Scientist: The target is a DUF6398 domain-containing protein from Gammaproteobacteria, possibly just one domain of it: MLKHSTKRIPVHLKDRFSKVENLITAYAKGNLDDEYLEYCLYLTAALARKKETPFTKGKEKLWACGIIHAIGMVNFLFDKNTKPFVSASDLYSDFGVSSSSGSARSKLIRDLFDMFPSDPNWTLPSRQYDNPLIWLASVNGHIVDIRQMPLEVQEQAFEQNIIPFIPQ

The starting nanobody, numbered sequentially along the chain, is: QVQLVESGGGLVQPGRSLRLSCAASGYTISSKTMAWYRQAPGKQRELVASISIGGSTNYADSVKGRFTISRDNGKNTVYLQMNSLKPEDTAVYYCNVYRDIYWGQGTQVTVSS

Predicted structure:
């Protein structure tokens, strides 16, 4: 599992990171929750640390929109049966960006990090237990659901950073 | 009994190449995502490269452009071609099924002048 952090932002990007952080935080307070905010900031930091990062250019509003959209795509933010829910059109409108620009920036980010729906690396904590991609692993060459294995196997998988917590 | 036997490690100078092999017995690798990992002294084991059933590859940033994972399903063997070796590549290298919790002995690679 990828380990997330907001640390080690390159010095020349600290100001830009802070501006994008403020935009995401303001949006999350009214429309999302703390775990969405936390994961969006993890993605922003990972983007700033990326080799030859594109984060050096472009409008902060467009980056904030694209980052929220990318985390949203993984966690089904745009499905009205999911909580929290926002529409993609409202997200674009709230950041003052066109749908084409917002969706393109999201795709740029998702391609940089190989993000996909239910991606174990970007699944929010509240959704992790129920995401089977997190729990399917191999034990001596056999594909198993770690949630159904004895505690000793679960502990080994956790210690090896295969699973994010011991599911019991 | 499933066994994965790594070989091809050794002591080499910086800038040289090594090719690691991983021979599997007790199952076939053709239906599995296979991976190479490494563990340096005092560090956690890290994923180096993986190869999917369909042949798609993925690499750690530290080895991209220098290392190549490949498989030969007919020989039931996975390879890691390691070019432009650096002292930072010094580690025990392990082959395994991706996300498997059981490990073999590995093969030592030492890059030193």
């Amino acid at each position: 599992m990828l380990k997330h952090s907001t640390k080690r932002i390159p010095v020349h990007l600290k100001d830009r990171f802070s501006k994008v952080e403020n935009l995401i935080t303001a949006y999350a307070k009214g429309n999302l929750d703390d775990e969405y905010l936390e994961y969006c900031l993890y993605l922003t930091a990972a983007l700033a640390r990326k080799k030859e990062t594109p984060f050096t250019k472009g409008k902060e509003k467009l980056w904030a929109c694209g980052i929220i959209h990318a985390i949203g795509m993984v966690n089904f933010l745009f499905d009205k049966n999911t909580k929290p829910f926002v529409s993609a059109s409202d997200l674009y409108s709230d950041f003052g960006v066109s749908s084409s620009s917002g969706s393109a920036r999201s795709k740029l980010i998702r391609d940089l990090f190989d993000m996909f729906p239910s991606d174990p690396n970007w699944t929010l904590p509240s959704r992790q237990y129920d995401n089977p991609l997190i729990w399917l692993a191999s034990v001596n060459g056999h594909i198993v659901d770690i949630r159904q294995m004895p505690l000793e196997v679960q502990e080994q998988a956790f210690e090896q950073n295969i699973i994010p917590f011991i599911p019991q | 009994q499933v066994q994965l036997v790594e070989s091809g490690g050794g002591l080499v100078q910086p800038g040289r190449s090594l090719r690691l092999s991983c021979a599997a017995s007790g199952y076939t690798i053709s239906s599995k995502t296979m991976a190479w990992y490494r563990q340096a002294p005092g560090k956690q084991r890290e994923l180096v490269a993986s190869i999917s059933i369909g042949g798609s590859t993925n690499y750690a940033d530290s080895v991209k452009g220098r290392f190549t994972i490949s498989r030969d399903n007919g020989k039931n063997t996975v390879y890691l071609q390691m070019n432009s070796l650096k002292p930072e590549d010094t580690a025990v290298y392990y082959c395994n099924v991706y996300r498997d919790i059981y490990w073999g002995q590995g093969t030592q690679v030492t890059v030193s002048s």

Nobody has measured binding here; all structures and effects are computed predictions.

Would R99F/I101L be a step backward for this binder?

Colleague: Yes, predicted binding worsens sharply, with no reliable bound arrangement. In the starting CDR3 loop, Arg99 hydrogen-bonds to the backbone of the target's Ile134, Leu136 and Ile162, while Ile101 rests against target Val139, Val153, Gln156 and Ala157. Phenylalanine lacks arginine's hydrogen-bond donors, a plausible cause, though both positions change together.

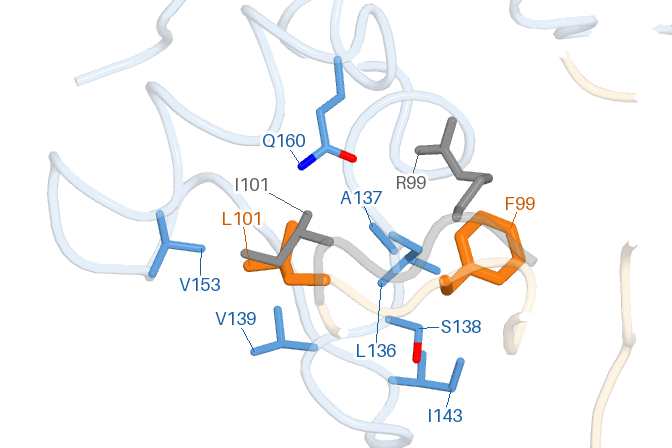
R99F/I101L overlaid on the earlier pose near target Leu136, Ser138 and Val153, with old side chains gray, new ones orange and target residues blue. In every panel, a dashed line is a polar contact in that particular model; the description keeps to bonds found in a majority of the models.

Scientist: How does V97H/R99F/D100M/Y102V change affinity for the target?

Colleague: It probably lowers it greatly; no convincing complex is predicted. Besides Arg99, the binder gives up Asp100, which hydrogen-bonds to target Ser138 and the backbone of Asn140 and Gly141. Methionine is a poor substitute for that carboxylate, but the four mutations can't be separated.

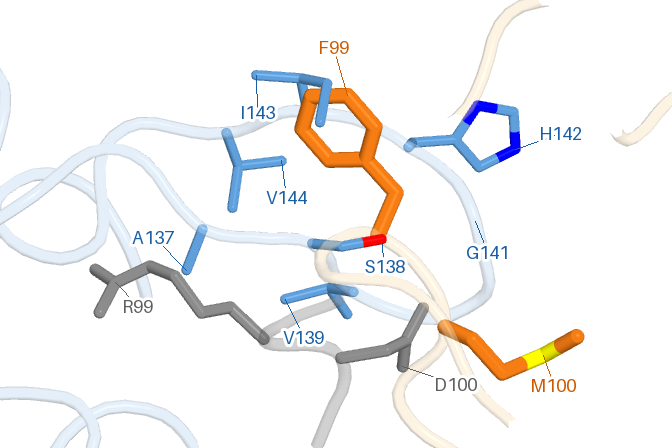
R99F and D100M overlaid on the earlier pose, beside target Ala137, Ser138 and Gly141.

Scientist: Is this binder improved by Y98F/D100E?

Colleague: It appears so, in the predictions. Glu100 keeps the aspartate's hydrogen bonds, and Phe98 only grazes target Ser138, as tyrosine does. The binder's Arg99 even stops packing against target Ile162, so the contacts don't explain the gain. This design becomes the incumbent, the best so far and the base for further mutations.

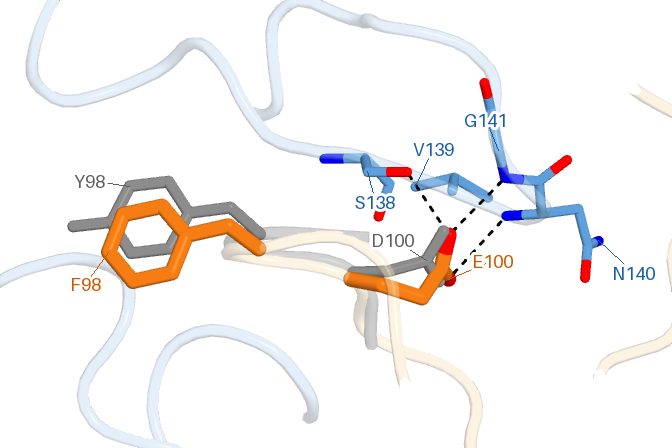
D100E and Y98F beside target Ser138 through Gly141.

Scientist: Is the F98A/R99F/E100S/Y102N variant a stronger binder?

Colleague: No, it's predicted to be far weaker and can't be placed reliably on the target. It removes the charged groups at binder positions 99 and 100, along with the Tyr102 ring that lies against target Val139 and Asn140. Losing both sets of side-chain hydrogen bonds may be the main cost.

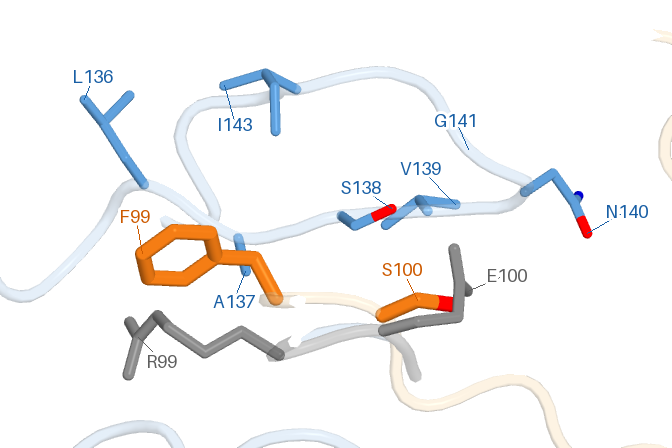
R99F and E100S overlaid on the earlier pose, along target Leu136 through Gly141.

Scientist: Say whether N58R/V97I/I101L/Y102L hurts or helps binding.

Colleague: It helps, according to the model. In CDR2, Arg58 reaches target Asp114, a complementary charge, where asparagine has no lasting contact. Leu101 keeps its backbone hydrogen bonds to target Ser138 and Gln160 and trades packing on Gln156 for hydrophobic Ile162. Leu102 touches target Asn140 but no longer Val139, and Ile97 only skims the surface. No single mutation can take the credit, and all four enter the incumbent.

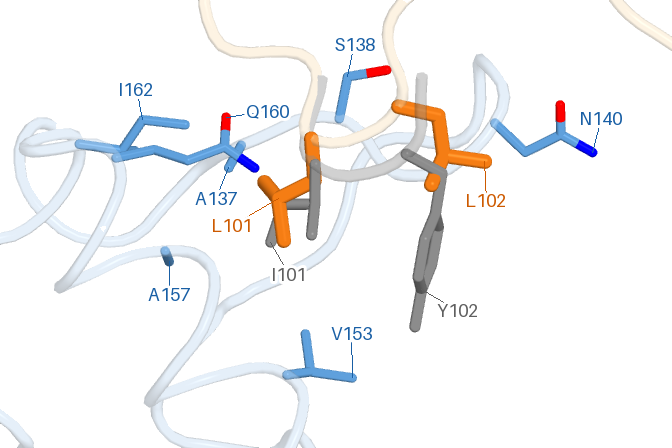
I101L and Y102L near target Asn140, Ala157 and Ile162.

Scientist: Would R58N/I97Y/L101I/L102G set the binder back?

Colleague: Yes, predicted binding worsens greatly. Binder position 58 lets go of target Asp114, Ile101 lacks the backbone bond to Gln160, and Gly102 has no side chain to cover Asn140. New contacts do appear: Tyr97 meets target Asn140 and Gly141, and the backbones of Glu100 and Gly102 bond to Gln160. That suggests CDR3 settles into a different, less favorable fit.

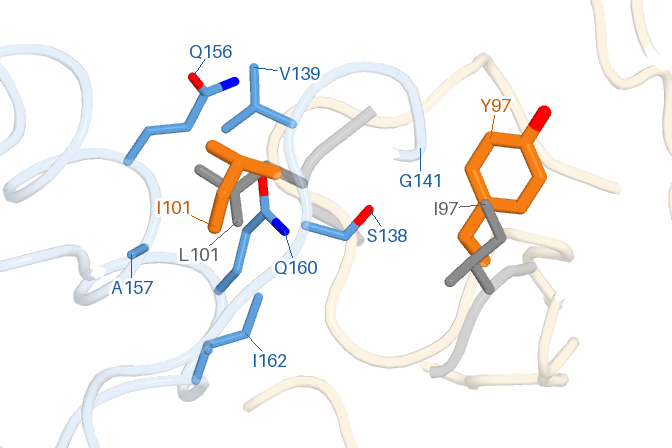
L101I and I97Y near target Val139, Gly141 and Gln160.

Scientist: What does K32G do to affinity?

Colleague: It probably raises it, by the prediction. Lys32 in CDR1 hydrogen-bonds to the backbone of target Gly141, and glycine gives that up. In exchange, the binder's Tyr27 settles against Gly141 and its Val2 backbone bonds to target Asn140. Removing the long side chain may let those neighbors approach. Gly32 joins the incumbent.

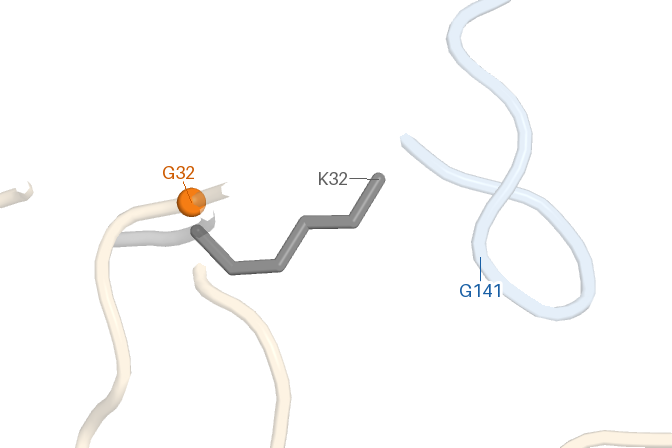
K32G beside target Gly141.

Scientist: Is the binder improved by T28S/R58N/I97V/L102Y?

Colleague: It appears not; modelled binding worsens. The incumbent's Arg58 now forms a salt bridge with target Asp114, which neutral Asn58 cannot make. Tyr102 regains target Val139, but the binder's Val2 loses its hold on Asn140. Binder positions 28 and 97 have little or no contact either way. Either loss could explain the decline.

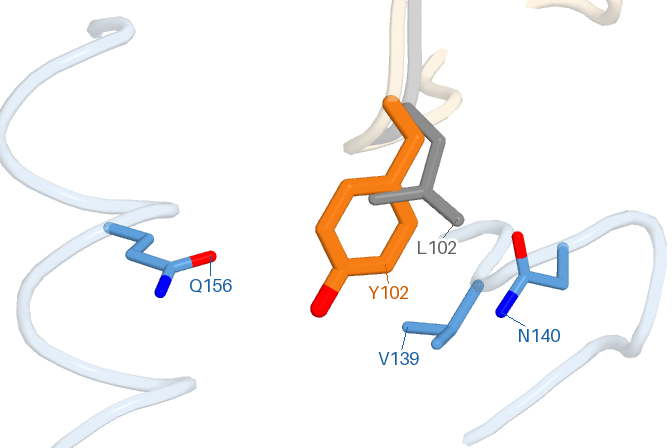
L102Y near target Val139, Asn140 and Gln156.

Scientist: Is the E100V variant a stronger binder?

Colleague: No, it's expected to be much weaker, with no dependable docking. This isolates binder position 100. Glutamate hydrogen-bonds to target Ser138 and the backbone of the Asn140–Gly141 loop. Valine's side chain cannot accept hydrogen bonds, so it presumably leaves those polar groups without a partner.

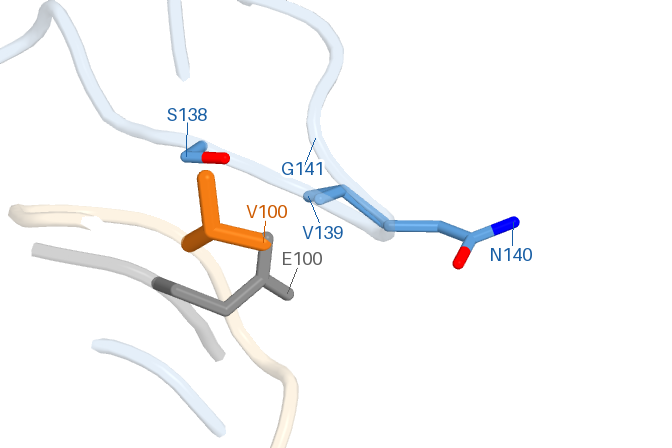
E100V overlaid on the earlier pose, beside target Ser138 through Gly141.

Scientist: Does E100W/L101S hurt or help?

Colleague: It hurts predicted binding badly, leaving the binder's position uncertain. Tryptophan puts a bulky ring where the carboxylate meets the target loop. Serine is small and polar where leucine covers target Val139, Ala157 and Ile162. Given the valine result, losing Glu100 may be enough by itself.

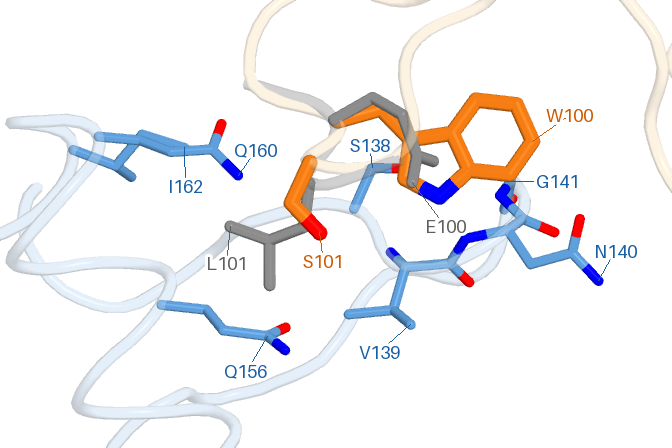
E100W/L101S overlaid on the earlier pose, near target Ser138, Asn140 and Ile162.

Scientist: Would R99M/E100F/L101F/L102S be a step backward?

Colleague: Yes, a large predicted one, and no credible complex emerges. Methionine has much of arginine's length but none of its donors for the target backbone, and Phe100 has no carboxylate. Both binder leucines change too, so I can only infer that hydrophobic bulk doesn't replace those polar contacts.

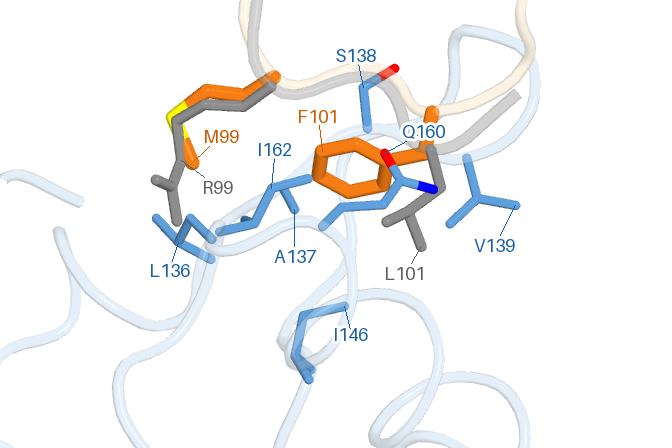
R99M and L101F overlaid on the earlier pose, near target Leu136, Ile146 and Ile162.

Scientist: How does R58A/F98S/R99W/L102Y affect affinity?

Colleague: It probably drops steeply, and the model finds no trustworthy binding mode. The binder keeps Glu100, but Ala58 cannot pair with target Asp114, and rigid Trp99 is unlikely to reach arginine's three backbone partners. The earlier design with Asn58 and Tyr102 still docks, which casts suspicion on Trp99 or Ser98.

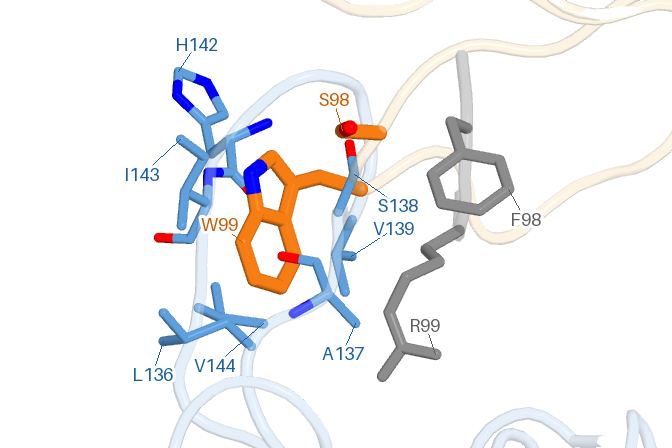
R99W and F98S overlaid on the earlier pose, near target Leu136, Ser138 and His142.

Scientist: Is the binder improved by L101F?

Colleague: It appears not; predicted binding weakens. Phe101 keeps the backbone bonds and all of leucine's packing partners, and adds target Ile146, Val153 and Gln156. The contacts alone don't account for the decline, though the ring may crowd this largely hydrophobic patch.

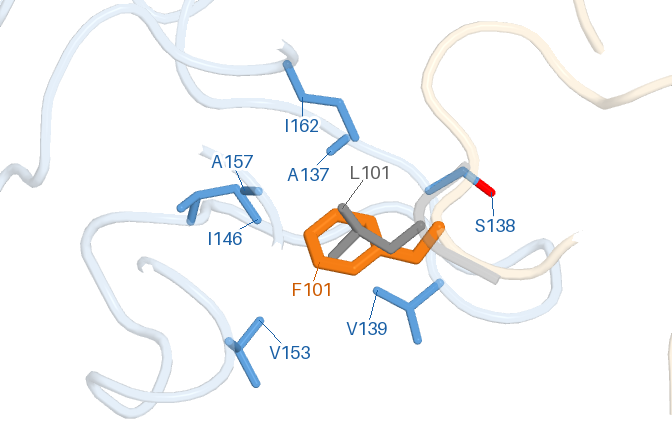
L101F among target Val139, Ile146, Val153, Ala157 and Ile162.

Scientist: Is the L101V variant a stronger binder?

Colleague: No, it's computed to be weaker. Val101 also preserves the backbone bonds, but touches target Gln156 instead of Ile162, which the binder's Arg99 now packs against. With both a larger and a smaller side chain faring worse, leucine's size and shape seem to suit the patch.

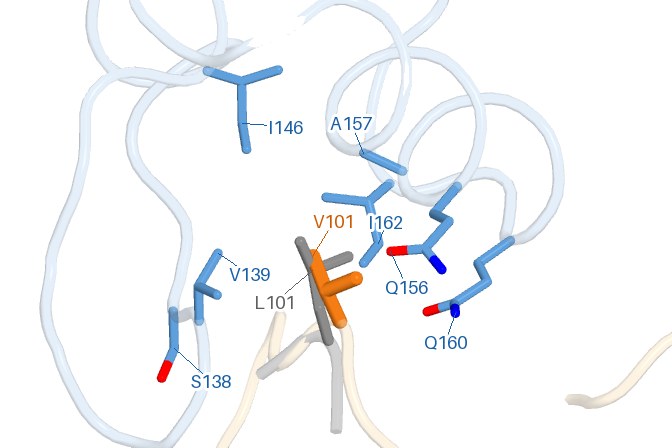
L101V near target Val139, Gln156, Ala157 and Ile162.

Scientist: Say whether R99G/E100D hurts or helps.

Colleague: It hurts greatly in the prediction, and no stable placement is found. In the starting binder, Asp100 makes the same hydrogen bonds as glutamate, so Gly99 is the likelier cause. It removes the side chain that reaches the target backbone and may loosen CDR3.

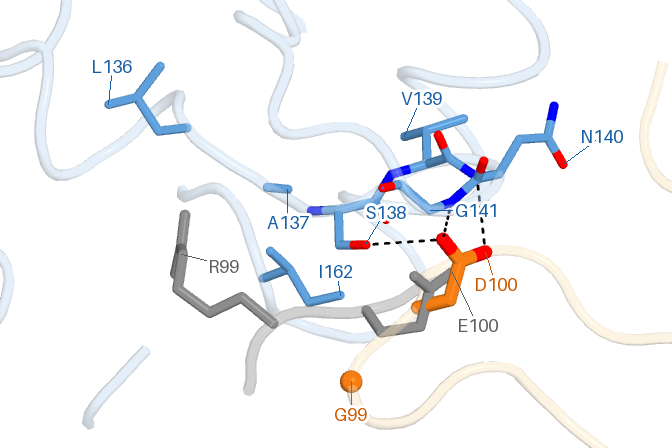
E100D and R99G near target Leu136, Ser138, Asn140 and Ile162.

Scientist: Would R99S be a step backward?

Colleague: Yes, predicted binding worsens drastically, again without a reliable complex. This isolates Arg99. Serine could in principle keep the backbone pairing with target Ser138, but it is probably too short to bridge Ile134, Leu136 and Ile162. Polarity alone seems insufficient without arginine's reach and multiple donors.

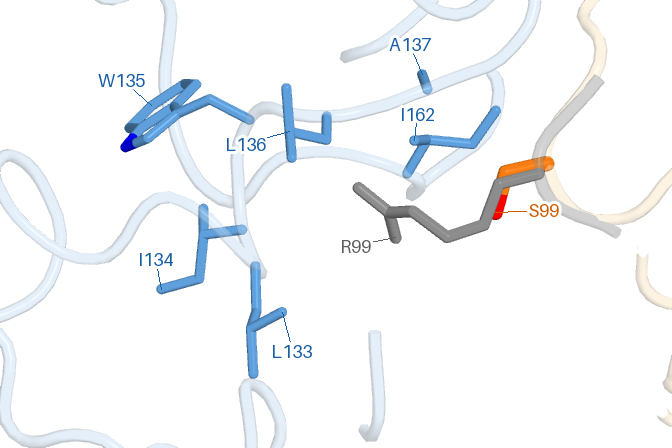
R99S overlaid on the earlier pose, near target Ile134, Leu136 and Ile162.

Scientist: Which design comes out best overall?

Colleague: The incumbent, carrying K32G/N58R/V97I/Y98F/D100E/I101L/Y102L. It is predicted to bind far better than the starting nanobody, with a confidently modelled interface. Its sequence is: QVQLVESGGGLVQPGRSLRLSCAASGYTISSGTMAWYRQAPGKQRELVASISIGGSTRYADSVKGRFTISRDNGKNTVYLQMNSLKPEDTAVYYCNIFRELLWGQGTQVTVSS

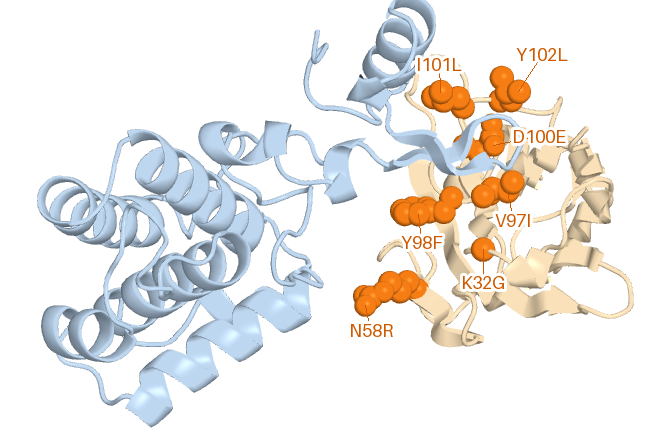
The whole final complex, with the target pale blue, the binder pale orange and side chains that differ from the start as orange spheres.

Scientist: What does this target want from a binder?

Colleague: The predictions favor a CDR3 that pairs backbone to backbone with the target's strand at Ser138, using binder positions 99 to 101. They favor arginine at 99, bonding to the backbone of target Ile134, Leu136 and Ile162. Position 100 calls for a carboxylate facing target Ser138, Asn140 and Gly141, with glutamate in the best design. Position 101 suits a medium hydrophobic side chain, leucine, against target Val139, Ala157 and Ile162.

Around that core, the favored binder forms salt bridges from Arg58 to target Asp114 and from Asp61 to target Lys50, and its Trp103 hydrogen-bonds to target Gln160. Glycine at 32 seems to let its Val2 and Tyr27 join Leu102 at the target's Asn140–Gly141 loop. The merits of Arg58, Ile97, Phe98 and Leu102 are less certain, since none changes alone.

The predictions argue against replacing Arg99, removing the acid at 100, or swapping Leu101 for phenylalanine or valine. They also caution against adding bulk just to touch more of the target.